# Nanobody mutations at the surface of an anti-sigma factor antagonist

The target is an anti-sigma factor antagonist, possibly a single domain of the full protein.

Target sequence: MTIESKKDKDKLTLTVTGRIDSSTAPRFEKTLQESYDGITQLVFDFQKLEYISSAGLRVLLSAQKKMNQQGSMKIVNVGEAIMEIFVLTGFTSILNIG

Starting nanobody (VHH) sequence: QWQLVESGGGLVQAGGSLRLSCTASGFTFSDYDMGWYRQTAGNEREWVAFINIKRRSYYADSVKGRFTISRDNAKNTVYLQMNSLKPEDTAVYYCAARKLLDDDYSFDLRYYWGQGTPVTVSS

The site is mostly helical. It combines the target's hydrophobic L57, L61, M83, V87, L88, F91 and I94 with its polar T89, T92 and S93 and its charged R58, K65, E80 and E84.

All structures here are computed, so every effect on binding is a prediction rather than a measurement. Numbering runs sequentially along each chain and follows no antibody scheme. Mutations are always in the binder, and each variant is made from and compared with the reference, the best design up to that point.

## N52Y

In CDR2, binder N52 hydrogen-bonds to the backbone of target T92. What happens when tyrosine replaces it?

Predicted binding is reduced. The variant has no reliable pose, so its contacts are unknown, but the ring may be too bulky to preserve the bond.

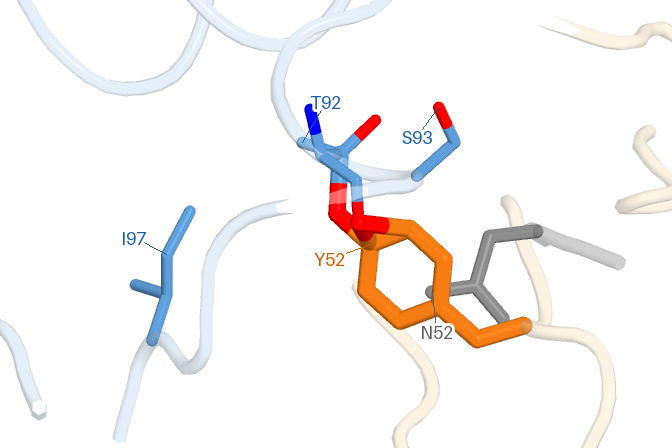
N52Y near target T92, S93 and I97, with the old side chain gray, the new one orange and target residues blue. Dashes in these pictures mark polar contacts in a single prediction; the text goes by what most predictions agree on, which may be fewer bonds.

## D33H

Binder D33 in CDR1 forms a hydrogen bond with target S93. How does histidine fare there?

It is predicted to impair binding, and the binder's placement becomes uncertain. A compact carboxylate may be a better partner for the serine than an imidazole ring.

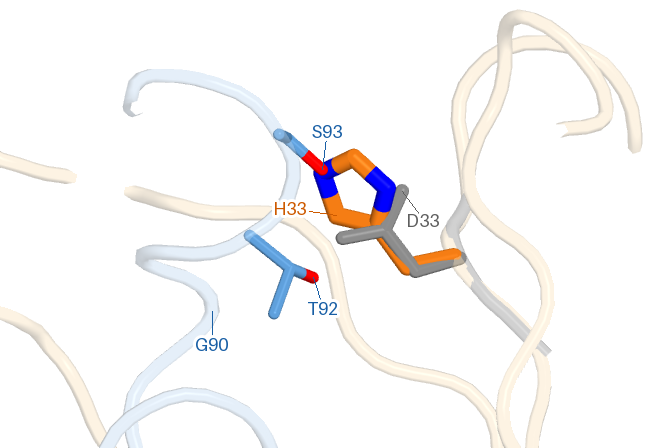
D33H laid onto the earlier design's pose, beside target G90, T92 and S93.

## L100S and L109G

In the binder's CDR3, L100 rests against target G90, F91 and I94, and L109 against target T89. What if they become serine and glycine?

The modelled interaction gets weaker, with no dependable pose. Lost hydrophobic surface is a plausible cause, though the two mutations cannot be judged separately.

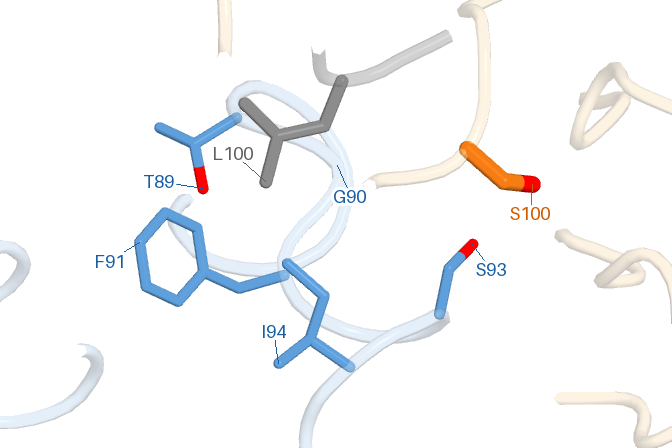
L100S overlaid on the earlier design's pose, near target G90, F91 and I94.

## N52S and F107Y

Binder N52 bonds to the target's T92 backbone, while F107 in CDR3 lies against target R58, L61 and F91. What do serine and tyrosine do in their places?

The pair is predicted to be harmful, and the new contacts cannot be trusted. Serine may fall short of the backbone, or tyrosine may bury a hydroxyl without a partner.

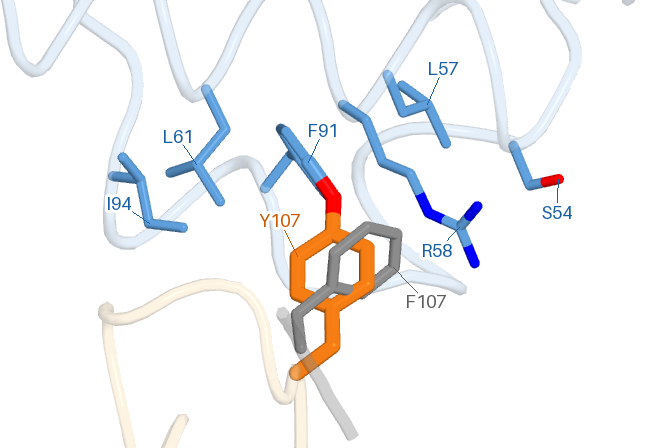
F107Y among target L57, R58, L61 and F91.

## D102Y

Binder D102 in CDR3 touches target L61 and forms a salt bridge with target K65. What follows from exchanging it for tyrosine?

Predicted binding is improved, and this variant becomes the reference. Y102 contacts both target L61 and I94. Binder D104 takes over the bridge to target K65, and binder F107 gains contact with target S54. The ring probably covers the hydrophobic patch better while the charge pairing survives nearby.

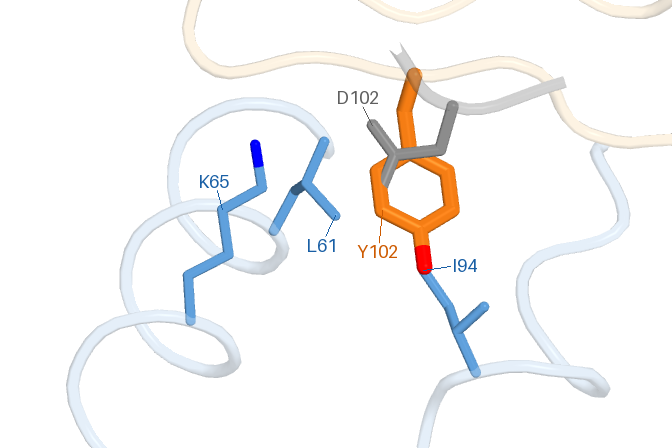
D102Y beside target L61, K65 and I94.

## D103L

The next CDR3 residue, D103, only grazes target L61 and K65. How does leucine compare?

It is predicted to impair binding. L103 merely brushes target K65, and three contacts disappear: binder W47 with target E84, binder Y102 with target I94, and binder D104 with target K65. The aspartate may matter indirectly, by supporting the loop's shape.

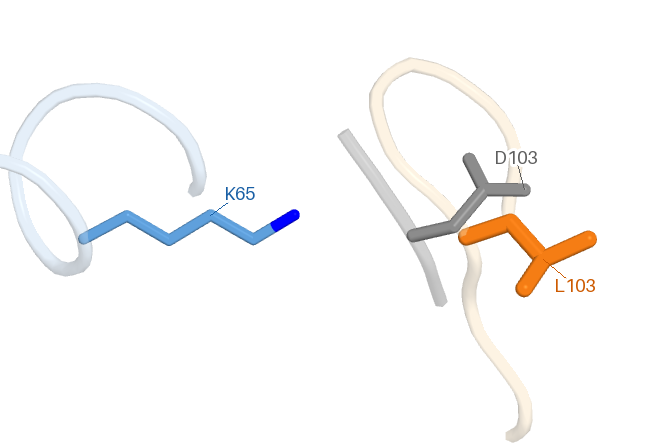
D103L next to target K65.

## L100H and D103W

Binder L100 now sits against target F91 and I94, and binder D103 skims target L61 and K65. What if these CDR3 residues become histidine and tryptophan?

Predicted binding is greatly reduced, and no convincing pose emerges. Histidine may be too polar for the patch, and tryptophan may distort the loop, but their shares are unknown.

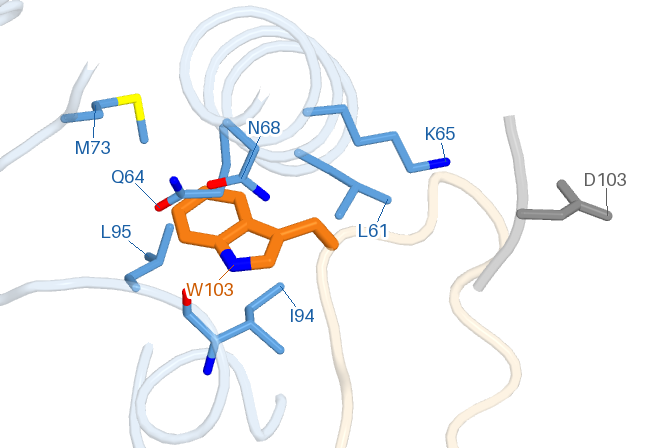
D103W laid onto the earlier design's pose, near target L61, Q64, K65 and I94.

## Y58H

Binder Y58 in CDR2 leans on target M83, V87 and T92. What does the smaller histidine ring change?

The mutation is predicted to be tolerated, without a gain, so the reference keeps tyrosine. H58 still meets target V87 and T92, suggesting that the contact with target M83 is dispensable.

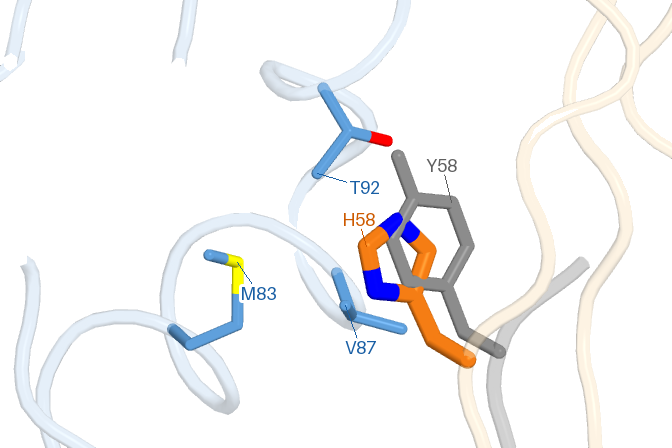
Y58H with target M83, V87 and T92.

## D104Q and L109Y

In CDR3, D104 pairs with the charge of target K65, and L109 touches target T89. What comes of glutamine and tyrosine here?

Predicted binding is essentially unchanged, and neither mutation is kept. Q104 hardly reaches target K65, whereas Y109 retains contact with target T89 and adds a hydrogen bond to its backbone. Binder I53 also meets target S93. These gains may offset the lost salt bridge.

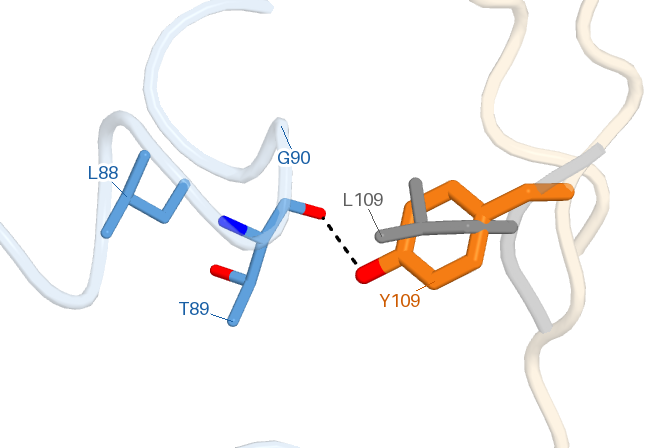
L109Y alongside target L88, T89 and G90.

## F107L

Binder F107 now spans target S54, L57, R58 and F91. How does leucine, also hydrophobic, perform at this CDR3 position?

The modelled interaction gets weaker. L107 reaches only target F91, so the breadth of the aromatic ring appears to matter.

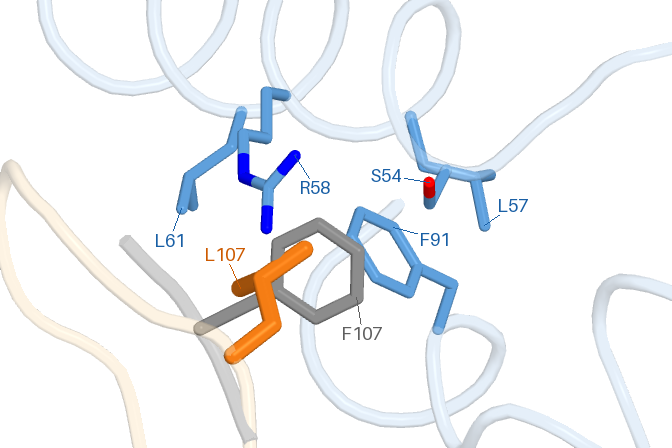
F107L facing target S54, L57, R58 and F91.

## S106F

Binder S106 in CDR3 has no lasting contact with the target. What is the effect of phenylalanine?

It is predicted to be harmless, but brings no benefit and is not retained. F106 finds no steady partner either, probably because no hydrophobic surface lies within reach.

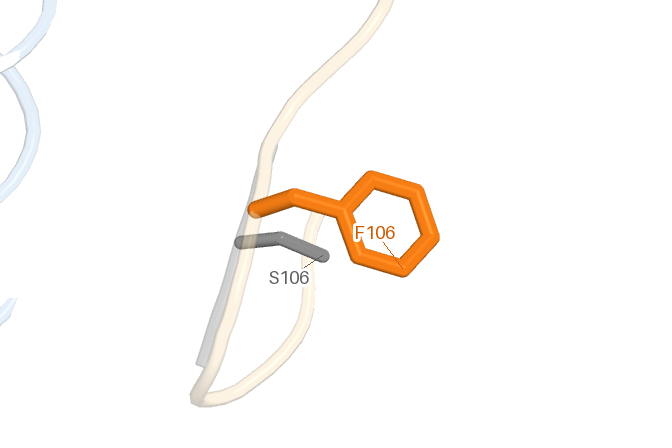
S106F, with no target residue close enough to be drawn.

## R56E and S106E

In the reference, R56 of CDR2 only brushes target I97, and S106 of CDR3 remains unengaged. What if both become glutamate?

The pair is predicted to improve binding greatly, and both join D102Y in the new reference. E106 forms a salt bridge with target R58, while E56 just grazes target T92. Binder N52 adds a hydrogen bond to target T92, and binder K54 gains a bond to that residue's backbone and contact with target S93. The new charge pair and a better seated CDR2 may both contribute, but neither mutation is tested alone.

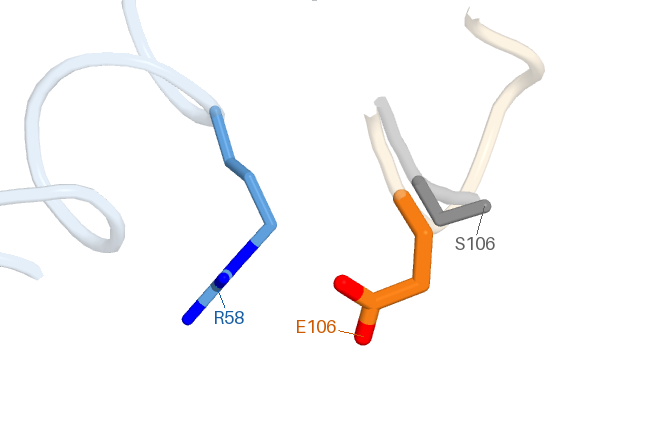
S106E beside target R58.

## F50W and I53Y

Within CDR2, F50 contacts target V87 and I53 contacts target S93. How do the larger tryptophan and tyrosine fare?

They are predicted to be very damaging. Both contacts persist, and binder Y53 and Y111 even bond to the backbones of target S93 and L88, respectively. However, hydrogen bonds from binder W47, N52 and K54 to target E84, T92 and L95 are lost. The added bulk may shift the binder out of its close fit.

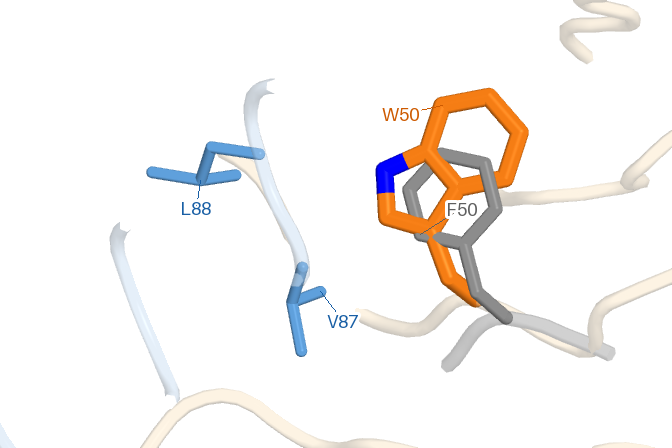
F50W near target V87 and L88.

## N52Q and F107I

Binder N52 now makes two hydrogen bonds to target T92, and binder F107 covers target S54, L57, R58 and F91. What happens with glutamine and isoleucine?

The modelled interaction gets much weaker, leaving the pose unresolved. Isoleucine may share leucine's limited reach at 107, and glutamine may disturb CDR2.

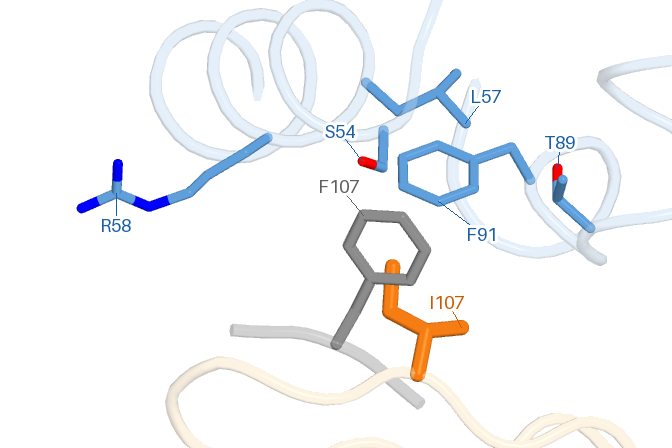
F107I among target S54, L57, R58 and F91.

## N52Q

What if glutamine replaces binder N52, the CDR2 partner of target T92, with no other change?

Predicted binding is again greatly reduced. Q52 keeps both bonds and presses against target T92, but binder K54 loses its backbone bonds to target T92 and L95 and its contact with target S93. One extra methylene seems enough to displace a neighbor.

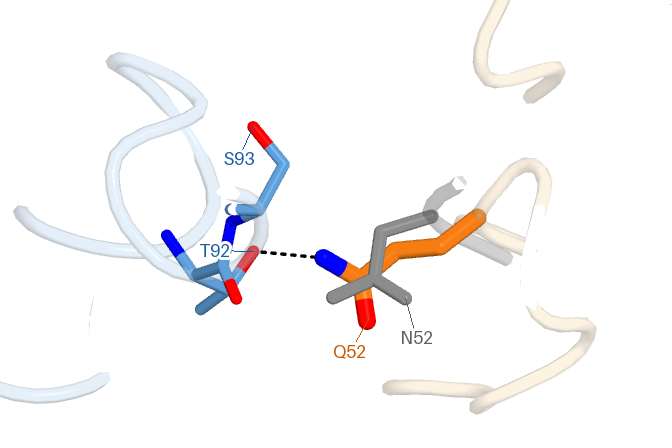
N52Q with target T92 and S93.

## Y58E and L100Y

Y58 in CDR2 contacts target M83, V87 and T92, while L100 in CDR3 contacts target F91 and I94. How does a variant with glutamate and tyrosine compare?

It is predicted to impair binding severely and yields no trustworthy pose. A charge beside nonpolar residues, an oversized ring at 100, or both could be responsible.

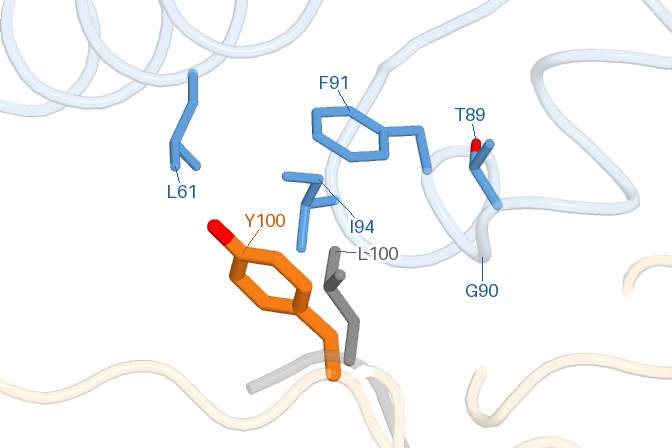
L100Y overlaid on the earlier design's pose, near target G90, F91 and I94.

## L100W

What does tryptophan do in place of binder L100, against target F91 and I94?

It is predicted to be very harmful. W100 keeps those contacts, adds target G90, and bonds to the backbones of target T89 and G90. Yet binder D33 and W47 lose their bonds to target S93 and E84, and binder Y102 leaves target L61. Accommodating the large ring probably costs more elsewhere than it gains locally.

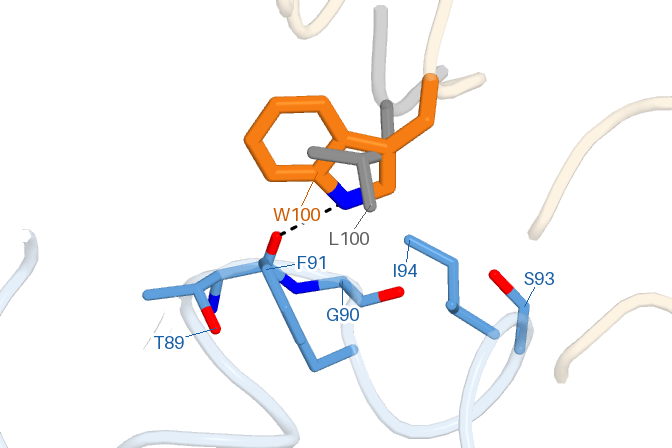
L100W beside target T89, G90, F91 and I94.

## K54M

Binder K54 in CDR2 bonds to the backbones of target T92 and L95 and lies along target S93. What happens with methionine, similar in shape but uncharged?

The modelled interaction gets far weaker. M54 retains only the contact with target S93, and binder N52 loses a bond to target T92. Lysine's amino group, which can donate to backbone carbonyls, appears to anchor this loop.

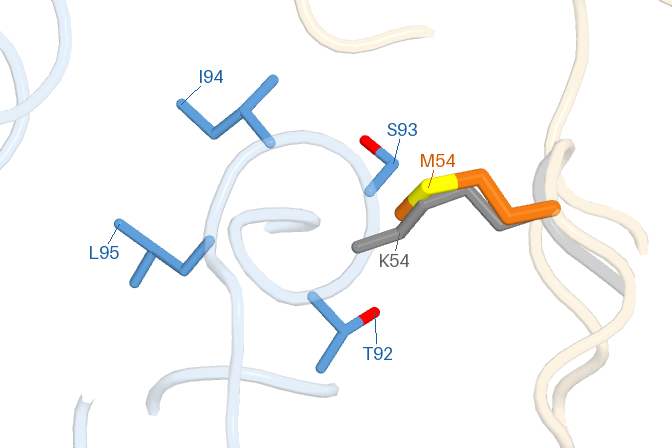
K54M next to target T92, S93, I94 and L95.

## L100V

Binder L100 meets target F91 and I94. How does the shorter valine fare?

Predicted binding is reduced. V100 touches target G90 and I94 but misses target F91, suggesting that leucine's length suits this spot.

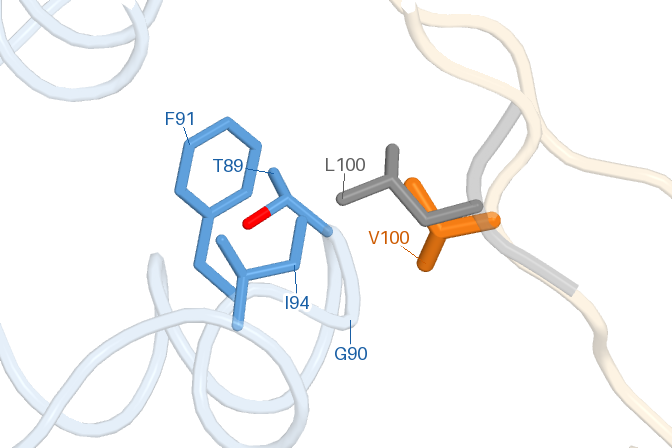
L100V near target G90, F91 and I94.

## The design with R56E, D102Y and S106E

The best design overall carries these three mutations. Its predicted binding is much better than that of the starting nanobody, although confidence in its modelled interface is only moderate.

Final sequence: QWQLVESGGGLVQAGGSLRLSCTASGFTFSDYDMGWYRQTAGNEREWVAFINIKRESYYADSVKGRFTISRDNAKNTVYLQMNSLKPEDTAVYYCAARKLLYDDYEFDLRYYWGQGTPVTVSS

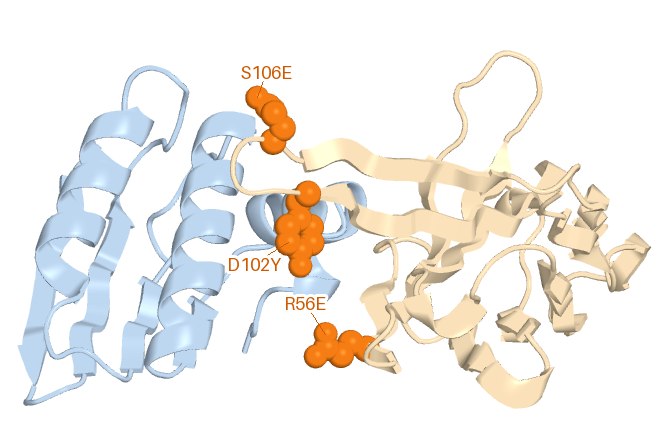
The whole final complex, with the target pale blue, the binder pale orange and side chains that differ from the start as orange spheres.

## What this target wants from a binder

The predictions favor closely fitted hydrophobic side chains in CDR3: leucine at 100 against target F91 and I94, tyrosine at 102 over target L61 and I94, and phenylalanine at 107 reaching from target S54 to F91. Acidic residues at binder 104 and 106 complement target K65 and R58, although the first can be traded away alongside L109Y and the second is favored only as tested with R56E. Aspartate is preferred at binder 103 despite scant contact.

Along target T92 to L95, the models favor precise hydrogen bonding from binder D33, N52 and K54. Binder W47, F50 and Y58 supply aromatic cover for target V87, with histidine also tolerated at 58.

The predictions argue against resizing binder 52 or 100, shrinking 107, removing the amino group at 54, or enlarging 50 and 53 together. Several variants gain local contacts while predicted binding falls, so each mutation is best judged by what happens across the whole interface.